Designing a minibinder for ribosomal protein uL23

The target is large ribosomal subunit protein uL23 from Azotobacter vinelandii: MNQERVFKVLLGPHISEKATVLAESKKQFVFKVATDATKLEIKKAVEALFDVKVANVTTLNVQGKTKRTVRGLGKRNDWKKAYVALQPGQDLDFASSAE

The starting design is an 87-residue minibinder: SREEKLRIIKEMLGLRFPVLGDNRNEFNDDSDEVRETVELLRNGEAPDEEAAARKVEKLLREMITSLKNMEAQLLWMIFMVKKILSQ

Folding the sequences together gives this model.
Amino acid sequence: MNQERVFKVLLGPHISEKATVLAESKKQFVFKVATDATKLEIKKAVEALFDVKVANVTTLNVQGKTKRTVRGLGKRNDWKKAYVALQPGQDLDFASSAE
Amino acid sequence: SREEKLRIIKEMLGLRFPVLGDNRNEFNDDSDEVRETVELLRNGEAPDEEAAARKVEKLLREMITSLKNMEAQLLWMIFMVKKILSQ
Repeated sequence: MNQERVFKVLLGPHISEKATVLAESKKQFVFKVATDATKLEIKKAVEALFDVKVANVTTLNVQGKTKRTVRGLGKRNDWKKAYVALQPGQDLDFASSAE
Repeated sequence: SREEKLRIIKEMLGLRFPVLGDNRNEFNDDSDEVRETVELLRNGEAPDEEAAARKVEKLLREMITSLKNMEAQLLWMIFMVKKILSQ
């Protein structure tokens, strides 16, 4: 997988109450990923960016919600979620590196 | 090369600004709904004031989550720029 694809696969972290619990208890992290990304691409991208070993990747296609707005009905875009479990003794921290 | 790094950065940022925009839009939608609900409470027009108050609490919590996602996305983008430049 080329280096440019590595930067395109992982769109960013996804924060929710469930994701926070997973990160604290199981070293399982949640990302938004490119909709055409495969589990192998996601695994390789995480390993390349953070120099870690990934144990497992699970993906879920999330349907965008229809919402009511002041101007009528709108729909959020569909997106792909990835659950990434690290091998034991591994950790992932991009915020500290950003500083 | 320096030009290749800059091209990758431009493309990377372009892919991530829509994600940041989605989080901002979610915050704004929730904020609008809070404003409408609070107005109903203040005017005595809410049919069930306790349910309206619980709705406001839920929306405020969702707004906090949207802010956390926006912060995380900004930190991710900074990290990626630094990573690409350091190659």

The site centres on target residues L10 to I15 and the hydrophobic target side chains F7, F31, L49, F50 and F94. Binder helix 2 covers this patch, while helix 1 meets charged target residues such as E4, K8, K32 and R76. All structures and effects here are computed, with none measured experimentally. Each mutant is made from and compared with the reference, the best design so far. Residues belong to the binder unless marked as the target's.

1. K82R replaces a helix 2 lysine that hydrogen-bonds to the backbone of target S97 and A98. The mutant scores level with the reference and is not kept. Arginine makes the same bonds and also reaches the backbone of target E99, so either long cation seems to serve.

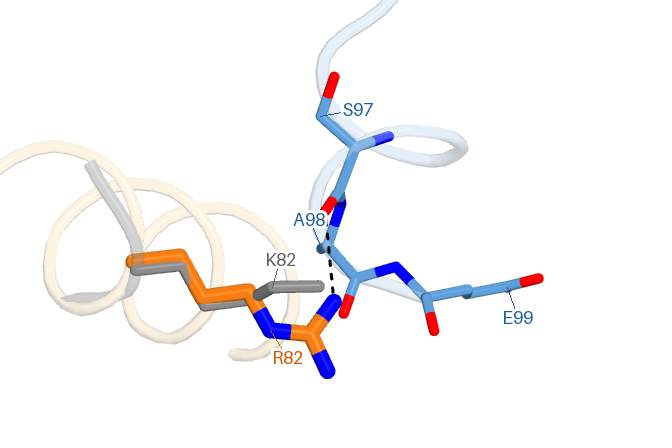
K82R beside target S97, A98 and E99, with the old side chain gray, the new one orange and target residues blue. Throughout, dashed lines are the polar contacts of just the one model drawn; the text counts only contacts that most of the models share.

2. N23Y, E26D and K68L come together. N23 has no steady partner, E26 grazes target R76, and K68 rests against target I15. Predicted binding is about unchanged, and the reference stays. Y23 hydrogen-bonds to target H14, D26 forms a salt bridge with target R76, and L68 still touches target I15, so the added contacts bring no net benefit.

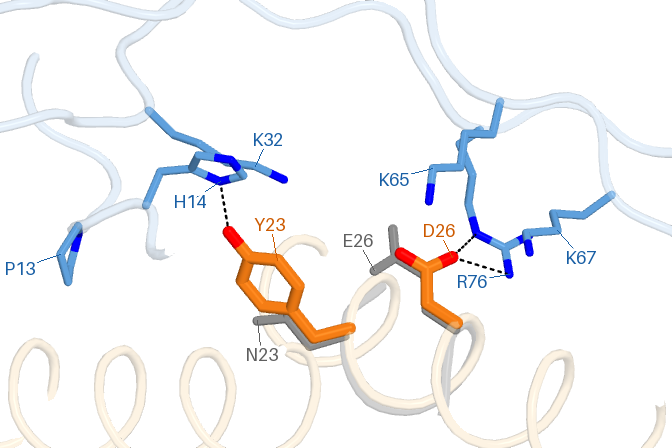
N23Y and E26D with target H14, K32 and R76.

3. E11W removes a helix 1 glutamate that pairs with target K8 but lies near the like charge of target E4. The mutant is expected to bind about as well and is set aside. Tryptophan lies against both residues, perhaps trading away an attraction and a repulsion of similar size.

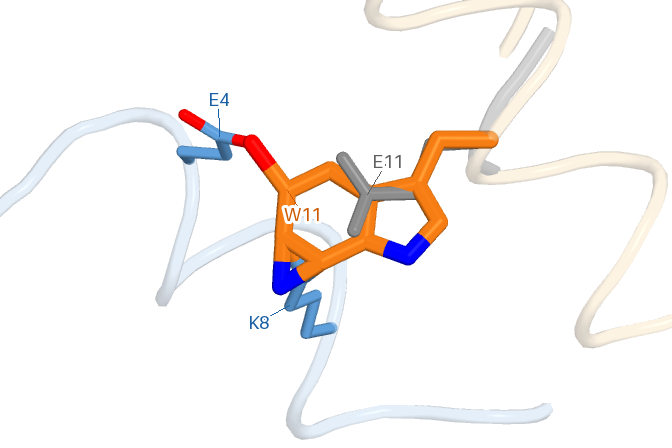
E11W with target E4 and K8.

4. V19M lengthens a helix 1 side chain that touches target K32. It scores about the same, leaving the reference in place. Methionine also reaches target L11, but Q73 loses its bond to that residue's backbone, which may offset the gain.

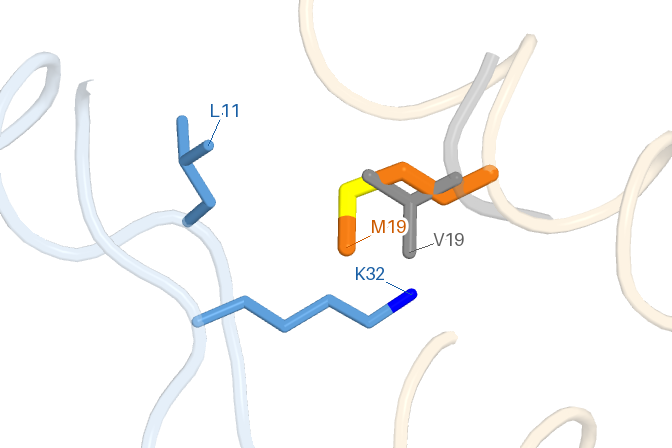
V19M near target L11 and K32.

5. N23Y and E26D, in helix 1, again replace the unengaged asparagine and the glutamate that skims target R76, with K68 left alone. This mutant is predicted to bind better and becomes the reference. Y23 bonds to target H14 and D26 pairs with target R76, plausibly securing the polar edge of the site, though their shares cannot be separated. Comparison with mutant 2 suggests that K68L cancels the benefit.

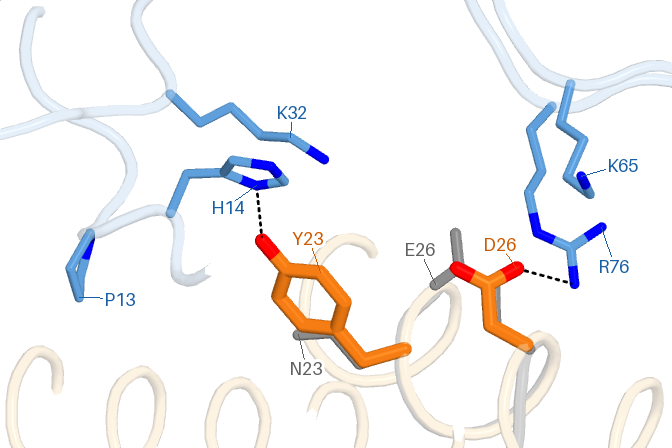
N23Y and E26D shown against target H14, K32 and R76.

6. E11Q and V19D alter the salt bridge to target K8 and the valine lying against target K32. The pair scores on a par with the reference and is dropped. Q11 hydrogen-bonds to target K8 and D19 pairs with target K32. R16 loses backbone bonds to target F7 and L10, possibly evening things out.

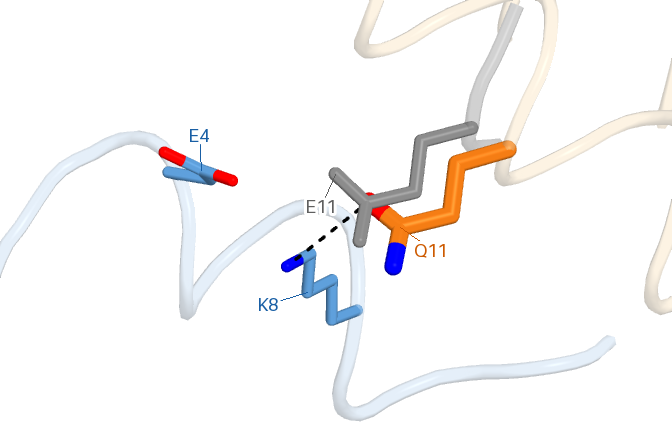
E11Q next to target E4 and K8.

7. A72I and K83Y both fall in helix 2. A72 only brushes target P13, I15 and F94, while K83 contacts target F7 and L49 and bonds to the latter's backbone. The mutant scores far below the reference and is rejected. It has no reliably modelled binding arrangement, so contacts cannot explain the loss, and either replacement could be responsible.

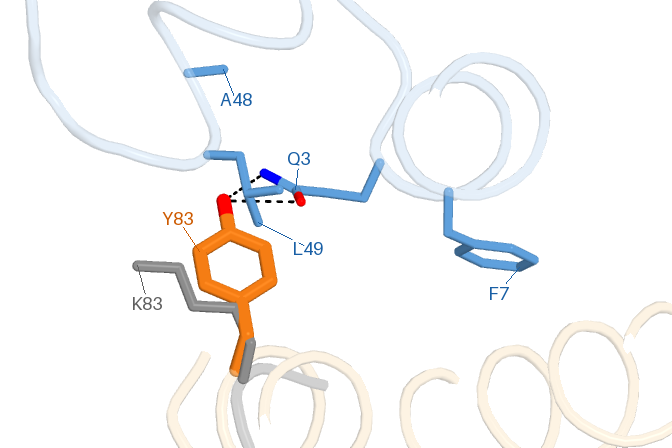
K83Y with target Q3, F7, A48 and L49.

8. R7N, N69S and I84V change three separate spots. R7 pairs with target E4, N69 touches target I15 and bonds to its backbone, and I84 meets target F7. Expected binding hardly moves, and none is retained. S69 and V84 keep their packing partners, while the salt bridge and backbone bond disappear, suggesting that neither is essential here.

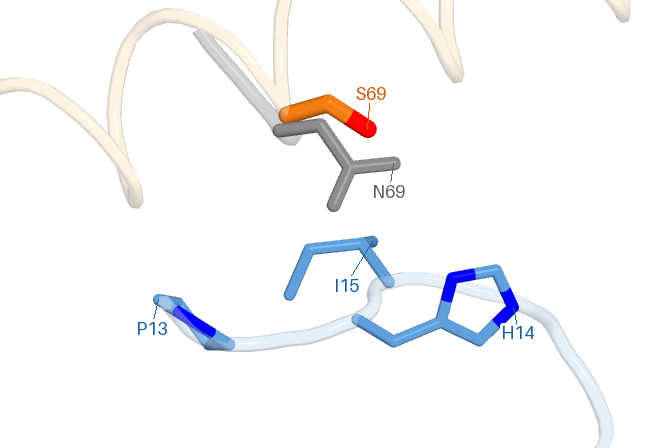
N69S alongside target P13, H14 and I15.

9. N69I and Q87T replace the asparagine bonded to the backbone of target I15 and the terminal glutamine bonded to target Q3. The result is expected to be a much weaker binder and is discarded. Both new residues touch their partners without hydrogen bonds, and helix 1 loses packing against target K8. A branched, nonpolar residue may fit poorly at 69, although Q87T could contribute.

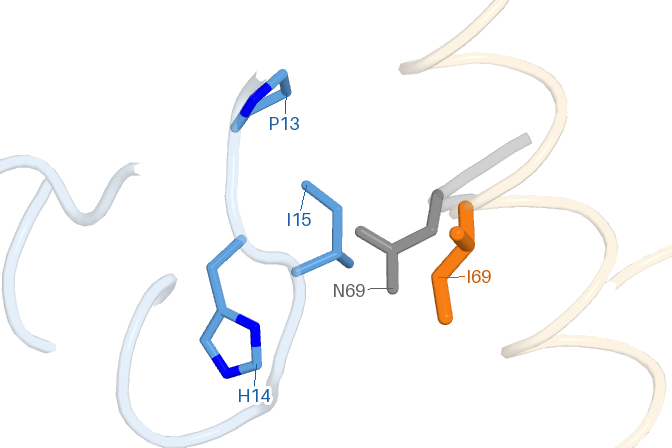
N69I with target P13, H14 and I15.

10. R7H replaces the helix 1 arginine paired with target E4. The mutant scores much like the reference, which stands. Histidine hardly reaches target E4, supporting the idea that this salt bridge adds little.

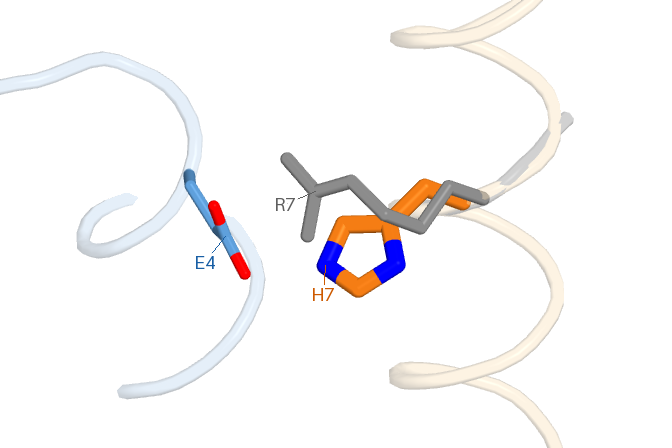
R7H and target E4.

11. A72L enlarges the alanine that sits just within reach of target P13, I15 and F94. It scores slightly above the reference and is carried forward. Leucine settles against all three, probably filling spare hydrophobic space. L75 loses contact with target F94, which may limit the gain.

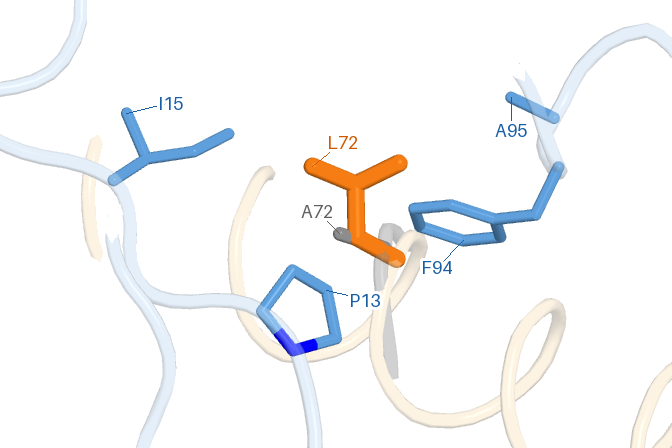
A72L among target P13, I15, F94 and A95.

12. N69V changes only the asparagine that bonds to the backbone of target I15. The mutant is predicted to bind far worse, so N69 stays. Valine still touches target I15, but the bond is gone, and Y23 loses target H14 and K32. Since serine is tolerated without that bond in mutant 8, the likelier problem is a nonpolar, beta-branched side chain against the target backbone, which also fits N69I.

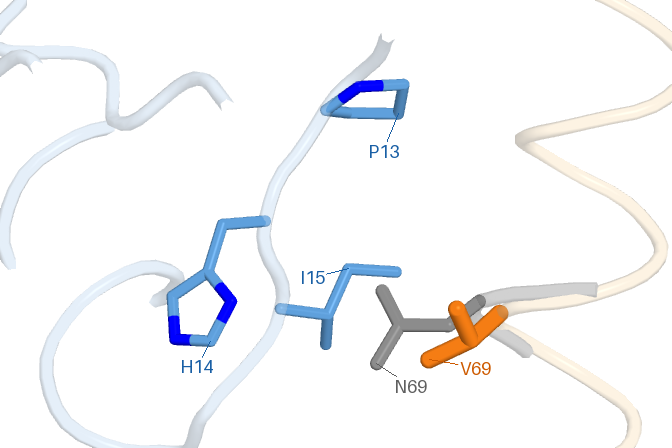
N69V beside target P13, H14 and I15.

13. I8L, R16L and K82R are combined. In this reference I8 touches target E4, R16 bonds to the backbone of target F7, L10 and L11, and K82 bonds to that of target E99. The mutant is expected to be a much stronger binder and becomes the reference. L8 adds contact with target F7, L16 lies against target L11 without the backbone bonds, and R82 bonds to the backbone of target S97 and A98. K82R alone is neutral in mutant 1, so better hydrophobic packing along helix 1 is a plausible cause, but no replacement is isolated in this background.

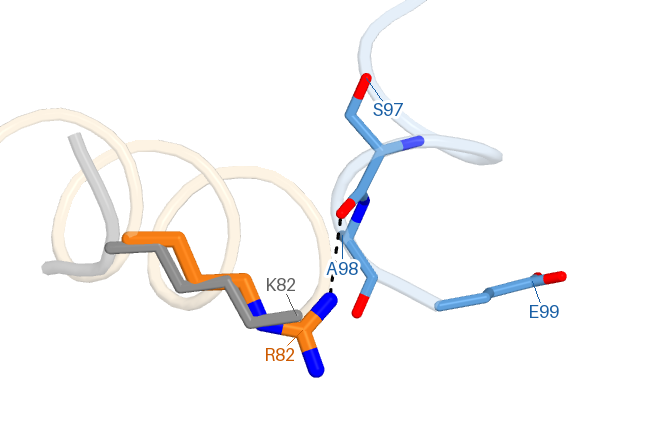
K82R with target S97, A98 and E99.

14. N69S, W76F and Q87W are made together. N69 bonds to target I15 and Q87 touches target F7. W76 bonds to the backbone of target L10 and nestles among target G12, P13, F31, L49, F50 and F94. Predicted binding is far worse, and the reference holds. F76 loses the bond and no longer reaches target F31, L49 or F50, S69 has no steady contact, and W87 adds a bond to target Q3. An underfilled pocket at 76 is a likely cause, though the other replacements may share the blame.

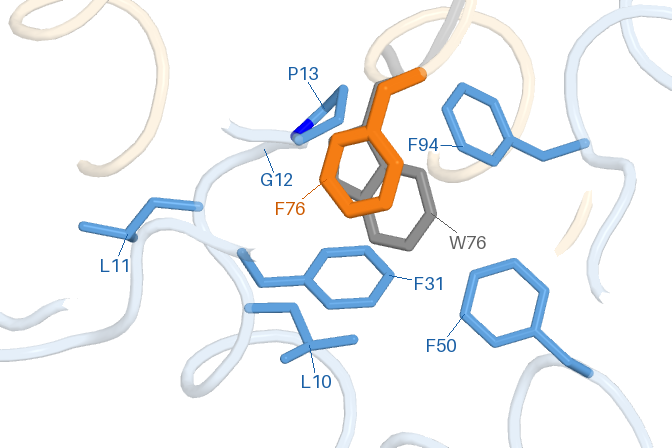
W76F amid target L10, P13, F31, F50 and F94.

15. E11D and L72M change the glutamate paired with target K8 and the leucine against target P13, I15 and F94. The mutant scores roughly even with the reference and is not adopted. D11 keeps the salt bridge and M72 the same neighbours, so methionine appears to fill this space comparably.

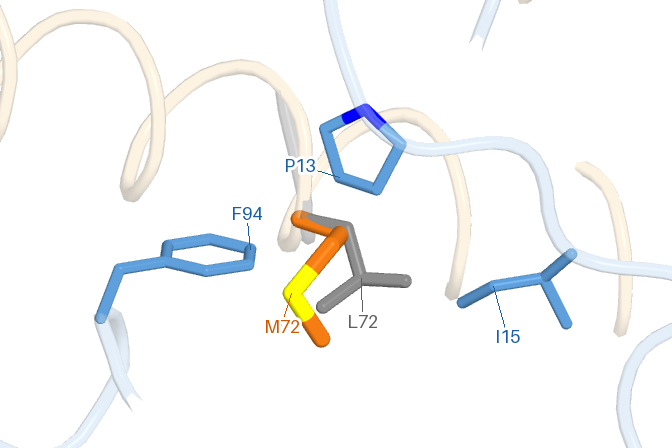
L72M with target P13, I15 and F94.

16. I84L reshapes a side chain that meets target F7 near the end of helix 2. No real change in binding is predicted, and I84 remains. Leucine contacts the same ring, suggesting that exact shape matters little here.

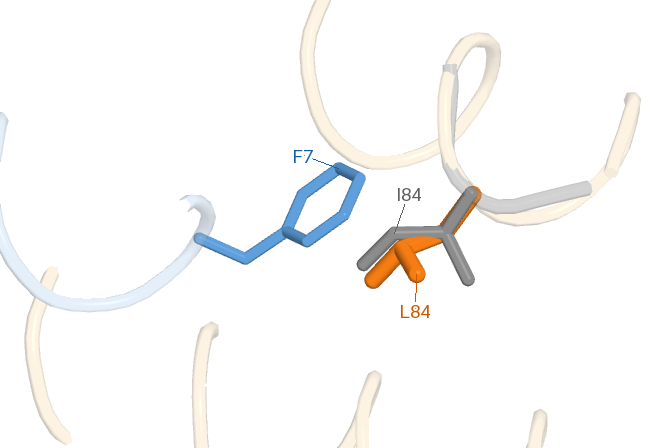
I84L next to target F7.

The best design is mutant 13, which carries I8L, R16L, N23Y, E26D, A72L and K82R and is predicted to bind far better than the start: SREEKLRLIKEMLGLLFPVLGDYRNDFNDDSDEVRETVELLRNGEAPDEEAAARKVEKLLREMITSLKNMELQLLWMIFMVRKILSQ

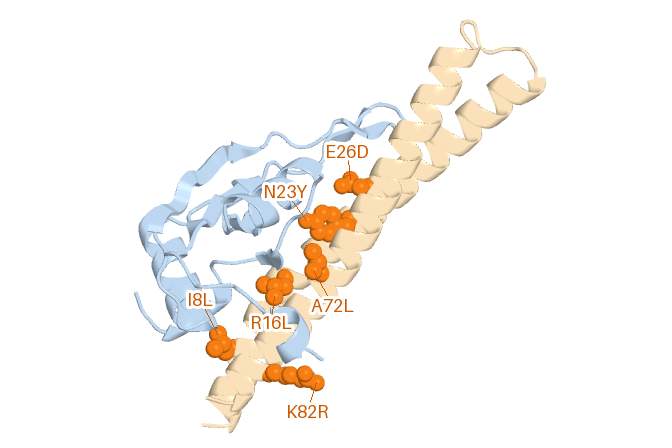
The final complex, with the target pale blue, the binder pale orange and side chains that differ from the start as orange spheres.

The predictions favor a hydrophobic face on helix 2, with tryptophan at 76 in the central pocket, supported by L75, F79 and M80, and leucine or methionine at 72. Position 69 suits a small polar residue, with asparagine the best supported. On helix 1 they favor Y23 and D26 as a pair, facing target H14 and R76, and leucines at 8 and 16, which come together with R82. Positions 7, 11, 19 and 84 appear tolerant of the replacements tried. The clearest thing to avoid is a beta-branched hydrophobe at 69. W76F and the A72I and K83Y pair are suspect, as is K68L more mildly, though all are tested only in combination.